Substitutions in an antibody Fv against an actinomycete RNA-binding protein

A phenylalanine on a short loop between two strands was the landmark of this site on an RNA-binding protein from Actinomycetota. Structures and outcomes here were all computed, so statements about binding describe predicted interface quality, untested by experiment.

Target: MCEAVVFLNRGGELERIMDDVVELKPEGDKLLLVDVFGEQKLVSARISEVELMDHRVVLSETGEG

Starting Fv: VH: EVQLVESGGSVVQPGRALRLSCAASGITSRDPGLYWVRQAPGKGLEWLGVIHLARGDTYYADSVKGRFTISRDNSKNTLYLQMNSLRIEDTAVYYCAKAPVIDPDSGDVDTVWGQGTTVTVSS VL: QSVLTQPRSVSGSPGQSVTISCTGTSSDVGYYNSVSWYQQHPGKAPKFMIYDVSKRPSGVPDRFSGSKSGNTASLIISGLQAEDEADYYCSSLGESYNRVFGGGTQLTVL

Computed backbone of the complex, before any changes:
Amino acid sequence: MCEAVVFLNRGGELERIMDDVVELKPEGDKLLLVDVFGEQKLVSARISEVELMDHRVVLSETGEG
Amino acid sequence: EVQLVESGGSVVQPGRALRLSCAASGITSRDPGLYWVRQAPGKGLEWLGVIHLARGDTYYADSVKGRFTISRDNSKNTLYLQMNSLRIEDTAVYYCAKAPVIDPDSGDVDTVWGQGTTVTVSS
Amino acid sequence: QSVLTQPRSVSGSPGQSVTISCTGTSSDVGYYNSVSWYQQHPGKAPKFMIYDVSKRPSGVPDRFSGSKSGNTASLIISGLQAEDEADYYCSSLGESYNRVFGGGTQLTVL
């Protein structure tokens, strides 16, 4: 299984924002997150860490996009 | 302006098969997941499974795994639910639905459901 | 297939608050952030009311709120209005790539 849990880092605090994520795609100034069910979130963030063996991605807020 | 229209519901005998269709219009590159949900008379919603449109991956609820198959045509405009070995307890209204698209910044949530097609399994 | 446990019915008077519970397991409600609530009026498709336990889509009144503790999610409706009379379903991601719904709760406003 290749899906990941995605966290958003807000000033040092991690918020778990999406489970079972299989795609992260740029969408303008945002990232589009897509889970195995095709549910999507459009977030103002950039990727800061990808931990493939832990199935974990950490995003950081981009202030205003 | 995604629209979903289910069809193919009918009255069938137990043990038979039936294929439902979901005609999708207005699907964009952002709408990669469609799923089937059913609602038996007087009962709650039951999720059945999903297809990821771009990847083609499918996942199923344990209750229908091995009996139901989700597929799509080559144009990706029609989603199918193939139901085999039908049982009386499969009697329900069957909906297709688009997975939600959520923008947490604005609070906008884009969801779409079809109006449903009715399957009755009886002898 | 597992079904999340909801009370069959709840009731309240206009202006009161009610809570609808949704109990799952440590493998669904207790584990996942993706816990949602839907409102369904008769003959209508379900309407998305709460996502990610507690977040409201734009256009959903702030008298609807959600929370969870352990394996139980709660939908709280304050300031009840007549139009809140409907069926309410919770939903969670589940183990083995399932999405699990609750059995539904009929809310009566009297």

HC and LC mark the binder's heavy and light chains, numbered sequentially, and residues without a prefix are the target's. Initially, Phe37 lay against HC Trp47, HC Val50 and LC Leu93, while CDR-H3 paired with the backbone of Gln40 and Leu42.

The first trial, HC His52Asn/LC Tyr32Ser, raised predicted affinity greatly and became the running best. In CDR-H2, the histidine had only grazed the target, whereas asparagine hydrogen-bonded to the Val36 backbone and rested against Phe37. In CDR-L1, serine replaced packing against Asp19 with a hydrogen bond. HC Gly33 also gained a backbone bond to Gly38. Smaller polar groups may have let the loops settle better, though neither substitution was tested alone.

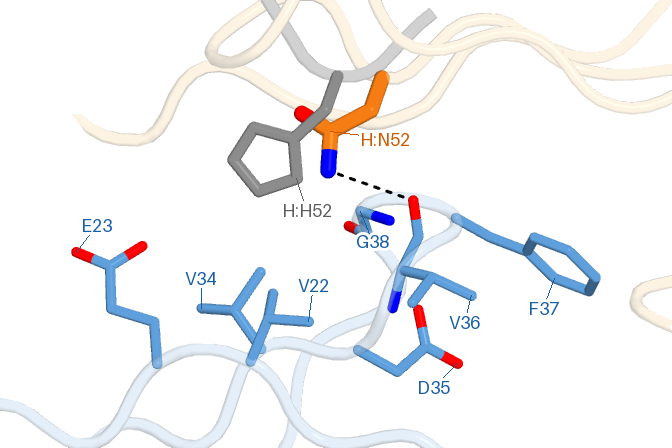
HC His52Asn beside Val36 and Phe37, with the old side chain gray, the new one orange and target residues blue. Only one of the repeated predictions is pictured each time, with dashes for its possible hydrogen bonds; the text goes by what most predictions agree on, which may be fewer bonds.

With HC Pro104Ile/LC Asn33Leu, predicted affinity rose, and both were carried forward. The CDR-H3 proline had touched Lys41; isoleucine reached Ile17 and Val43 as well and made a backbone hydrogen bond with Leu42, plausibly through the amide hydrogen that proline lacks. In CDR-L1, leucine turned a marginal contact into packing against Arg16 and Ile17, with a backbone bond to Asp19. Together they probably buried more nonpolar surface around Ile17.

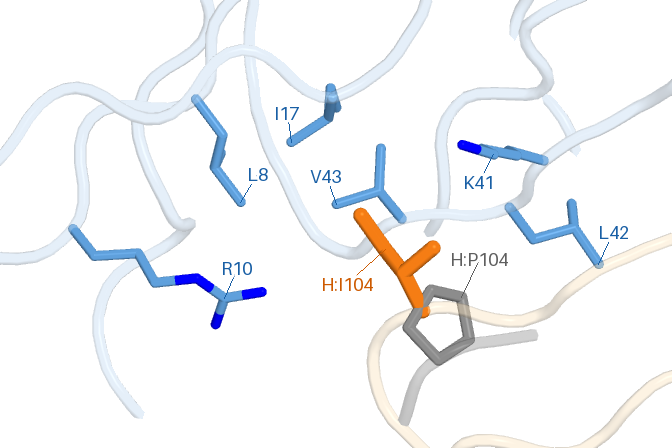
HC Pro104Ile with Ile17, Lys41, Leu42 and Val43.

LC Arg99Ala left predicted affinity about level and was not kept. This CDR-L3 position lost its salt bridge to Glu39 and made no replacement contact, suggesting that the pair contributed little overall.

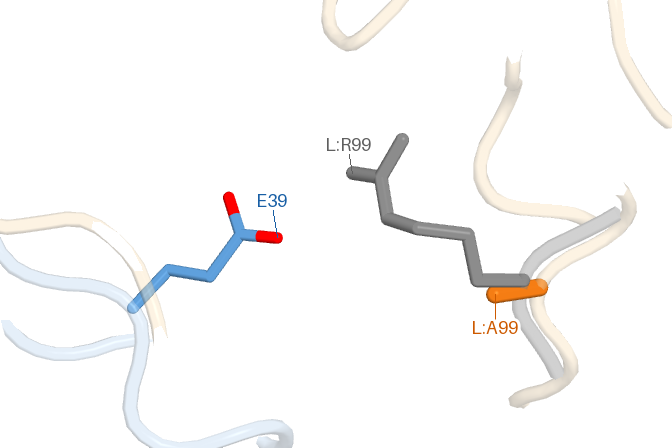
LC Arg99Ala near Glu39.

Predicted affinity fell sharply with LC Asp52Phe. The CDR-L2 aspartate had formed a salt bridge with Lys41; phenylalanine lay against Ile17 instead, and HC Tyr59 lost contact with Phe37. Extra nonpolar contact apparently could not replace the lysine's charged partner.

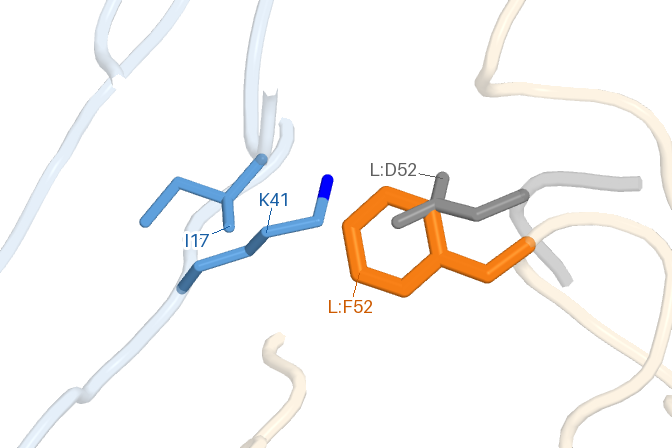
LC Asp52Phe with Ile17 and Lys41.

HC Asp103Ile/LC Asn33Leu's successor valine, that is HC Asp103Ile/LC Leu33Val, brought a large fall in predicted affinity. Isoleucine gave up the CDR-H3 salt bridge to Lys30 and scarcely reached Leu42. The shorter valine kept Arg16 but lost Ile17 and the backbone bond to Asp19. Either substitution could have been responsible.

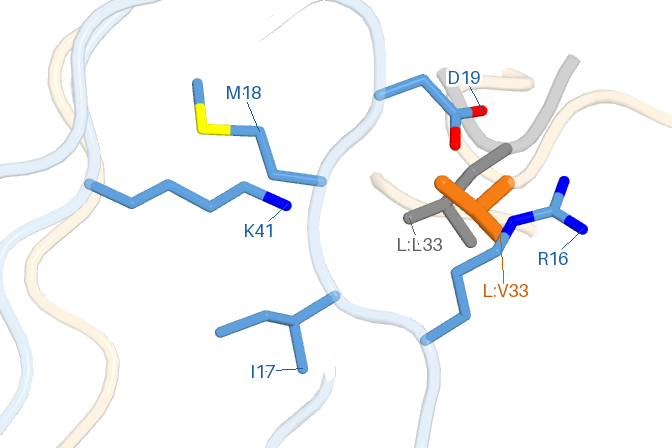
LC Leu33Val beside Arg16, Ile17 and Asp19.

After HC Arg30Lys in CDR-H1, predicted affinity was essentially unchanged, and arginine stayed. Lysine preserved the backbone bond to Gln40 but lost the Glu27 salt bridge and the Leu32 packing, so those side-chain contacts seemed dispensable.

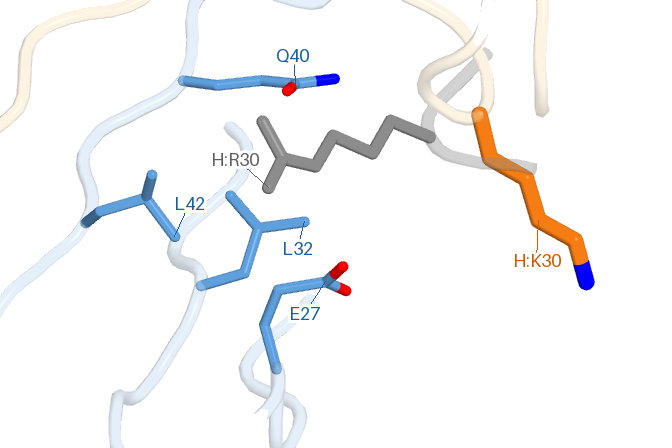
HC Arg30Lys with Glu27, Leu32 and Gln40.

HC Ile104Tyr/LC Ser32Tyr made little difference to predicted affinity and was set aside. HC Tyr104 retained the isoleucine's contacts and added a hydrogen bond to Glu15, while the restored LC Tyr32 leaned on Asp19, which serine by then hardly touched. The added contacts brought no evident net benefit.

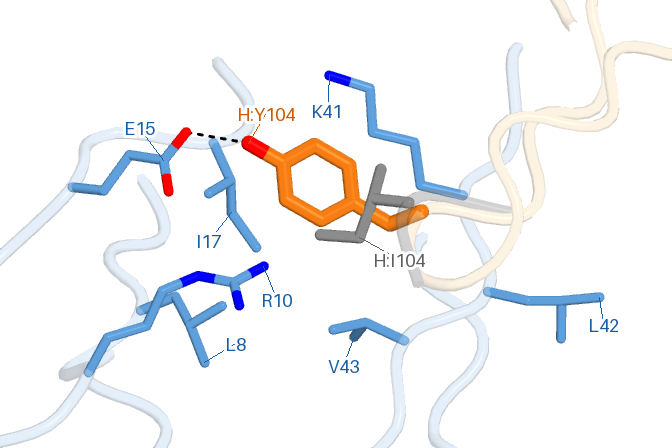
HC Ile104Tyr among Glu15, Ile17, Lys41 and Val43.

For HC Asn52Glu/HC Pro100Asp, predicted affinity fell. Glutamate lost the asparagine's hydrogen bonds to the Asp35 and Val36 backbone, along with its packing against Val36 and Phe37. In CDR-H3, aspartate kept the backbone bond to Gln40 but put a negative charge beside Glu39, where proline had packed. Repulsion and a looser hold on the loop may both have contributed.

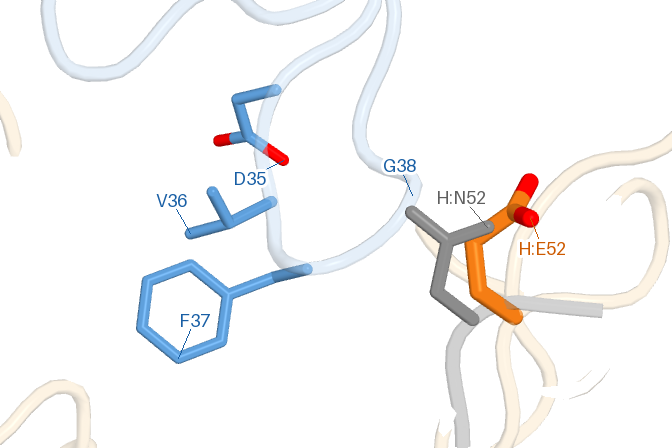
HC Asn52Glu beside Asp35, Val36, Phe37 and Gly38.

HC Ser29Thr/HC Arg55Gly held predicted affinity about steady, and the running best stood. Neither residue at HC position 29 engaged the target consistently. Removing the CDR-H2 arginine cost a contact with Val22 that appeared to matter little.

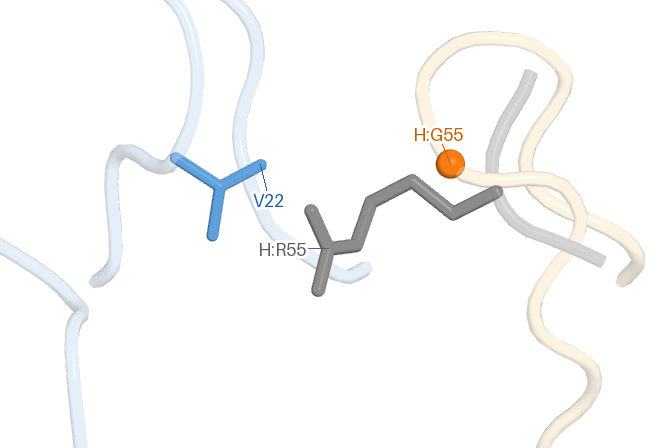
HC Arg55Gly near Val22.

With HC Val50Glu/HC Asn52Asp, predicted affinity hardly moved, and neither was adopted. Glutamate lay against Phe37 as valine had, but aspartate lost the asparagine's bonds to the target backbone. New hydrogen bonds from LC Tyr31 to Asp20, LC Ser34 to Glu39 and LC Arg99 to the Phe37 backbone may have compensated.

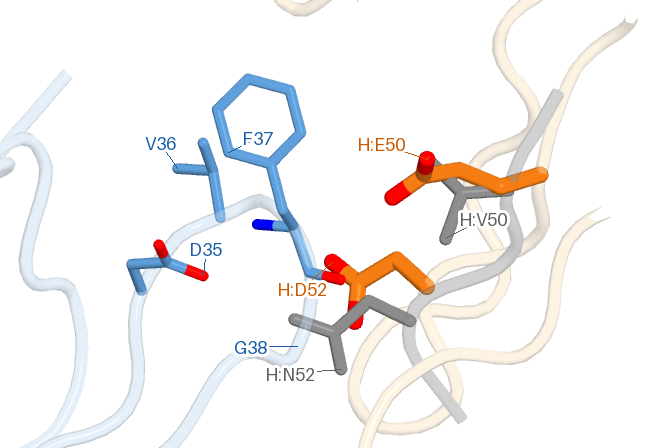
HC Val50Glu/HC Asn52Asp with Asp35, Val36, Phe37 and Gly38.

HC Ala99Met raised predicted affinity and joined the running best. At the base of CDR-H3, alanine had touched only Glu39, whereas methionine extended across Phe37, Gly38 and Glu39. Its flexible, nonpolar chain probably filled space against the loop. LC Tyr97 also gained a hydrogen bond to Asp20.

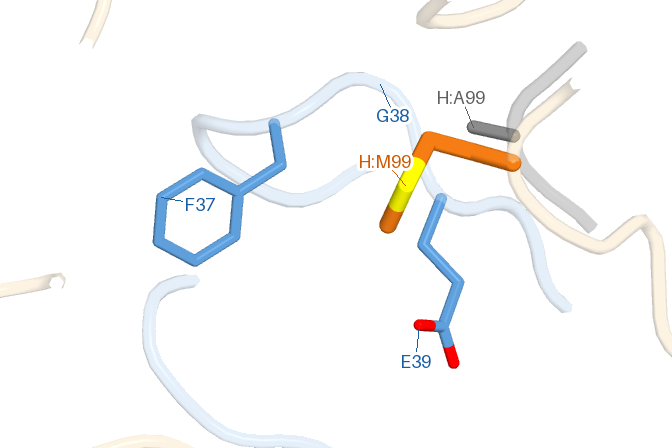
HC Ala99Met against Phe37, Gly38 and Glu39.

HC Gly33Thr lowered predicted affinity. Threonine touched Gly38 but lost the glycine's backbone bond to it, and HC Asn52 lost its packing against Val36 and Phe37. This part of CDR-H1 likely approached too closely to accommodate a branched side chain.

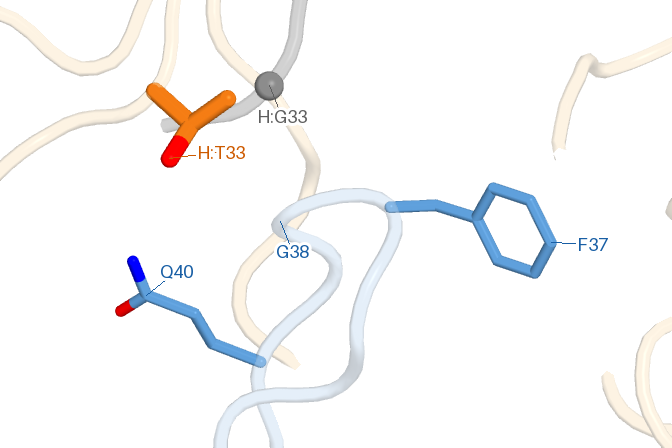
HC Gly33Thr near Phe37, Gly38 and Gln40.

Under LC Leu33Arg/LC Tyr97Ser, predicted affinity fell steeply. Arginine lost Ile17 and remained against the similarly charged Arg16. In CDR-L3, tyrosine had hydrogen-bonded to Glu3 and Asp20 and covered Val36 and Phe37, while serine merely brushed Phe37. Both changes removed nonpolar contact, and their effects could not be separated.

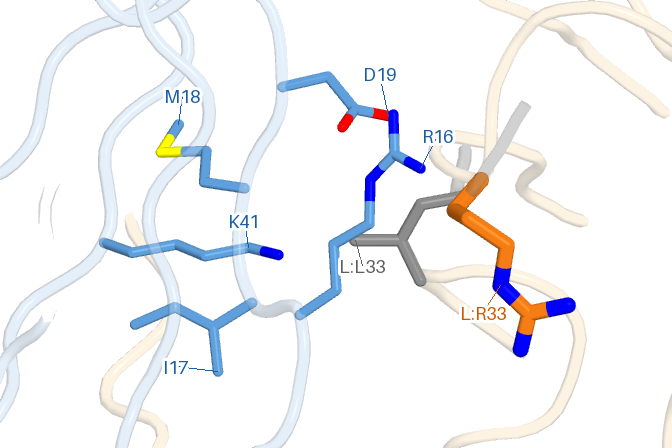
LC Leu33Arg beside Arg16, Ile17 and Asp19.

HC Met99Phe/HC Asp103Arg produced a large drop in predicted affinity. Phenylalanine touched the same residues as methionine, but nearby HC Gly33 lost its bond to Gly38 and HC Val50 left Phe37, perhaps through crowding. Arginine rested on Leu42 and forfeited the Lys30 salt bridge. Both trials that removed this bridge fared badly, although each carried a second substitution.

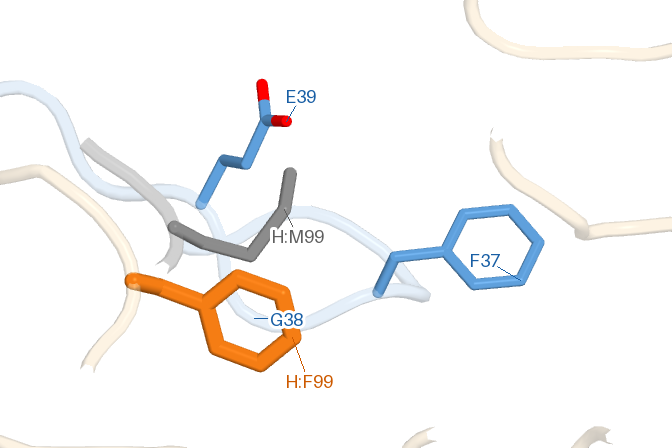
HC Met99Phe with Phe37, Gly38 and Glu39.

HC Ile104Met gave much the same predicted affinity, so isoleucine remained. Methionine reproduced the packing against Ile17, Lys41 and Val43 and the backbone bond to Leu42. As with tyrosine, bulk and a free backbone amide seemed to matter more than exact shape.

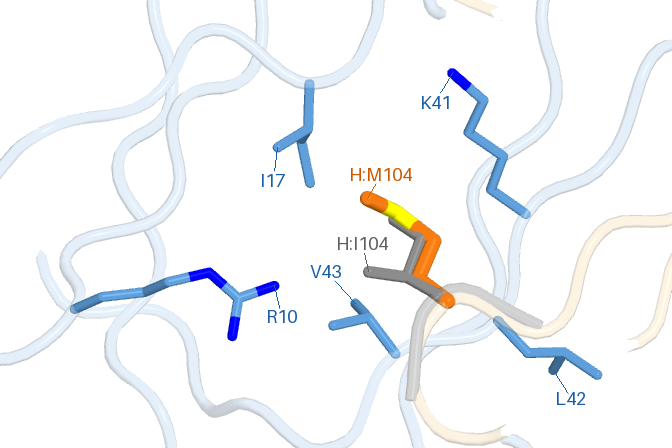
HC Ile104Met among Ile17, Lys41, Leu42 and Val43.

With HC Tyr59Asn, predicted affinity fell. The CDR-H2 tyrosine had covered Val36 and Phe37, and asparagine made no lasting contact. HC Gly33 and HC Asn52 also lost their bonds to the target backbone, suggesting that the ring helped seat the whole loop.

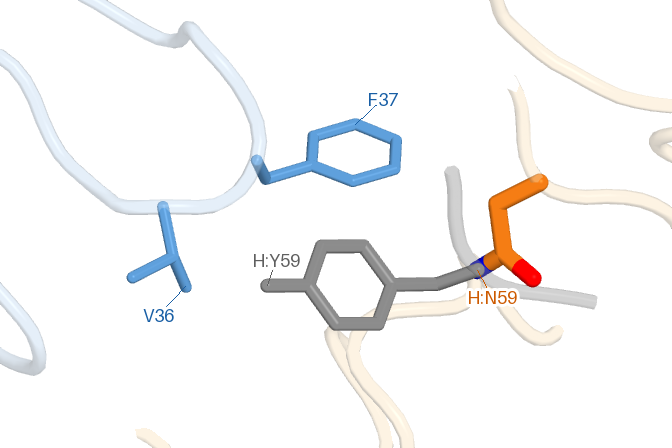
HC Tyr59Asn near Val36 and Phe37.

The best design overall combined HC His52Asn/Ala99Met/Pro104Ile with LC Tyr32Ser/Asn33Leu. Its predicted affinity was far above the starting design's, and its interface was modelled with confidence.

Final Fv: VH: EVQLVESGGSVVQPGRALRLSCAASGITSRDPGLYWVRQAPGKGLEWLGVINLARGDTYYADSVKGRFTISRDNSKNTLYLQMNSLRIEDTAVYYCAKMPVIDIDSGDVDTVWGQGTTVTVSS VL: QSVLTQPRSVSGSPGQSVTISCTGTSSDVGYSLSVSWYQQHPGKAPKFMIYDVSKRPSGVPDRFSGSKSGNTASLIISGLQAEDEADYYCSSLGESYNRVFGGGTQLTVL

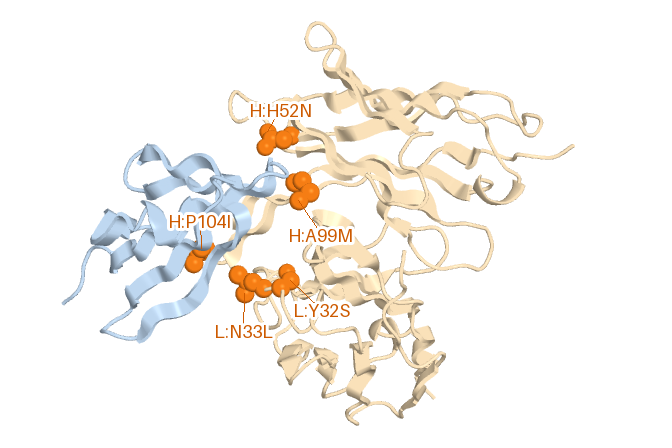
The final complex, with the target pale blue, the binder pale orange and side chains differing from the start as orange spheres.

The predictions favored a binder that enclosed the Phe37 loop, with methionine at HC 99, tyrosine at HC 59 and glycine at HC 33, each supported by a single substitution. Paired substitutions also pointed to tyrosine at LC 97 and a small polar residue such as asparagine at HC 52. Along the strands, they favored backbone pairing of CDR-H3 with Gln40 and Leu42, a bulky, largely nonpolar residue at HC 104, and leucine at LC 33 to reach Ile17. Lys41 was best met by an acid at LC 52, and Lys30 probably by one at HC 103. The changes to avoid were removing those acids, stripping the tyrosines from the loop, crowding HC 33 and, less certainly, placing an acid at HC 100 beside Glu39.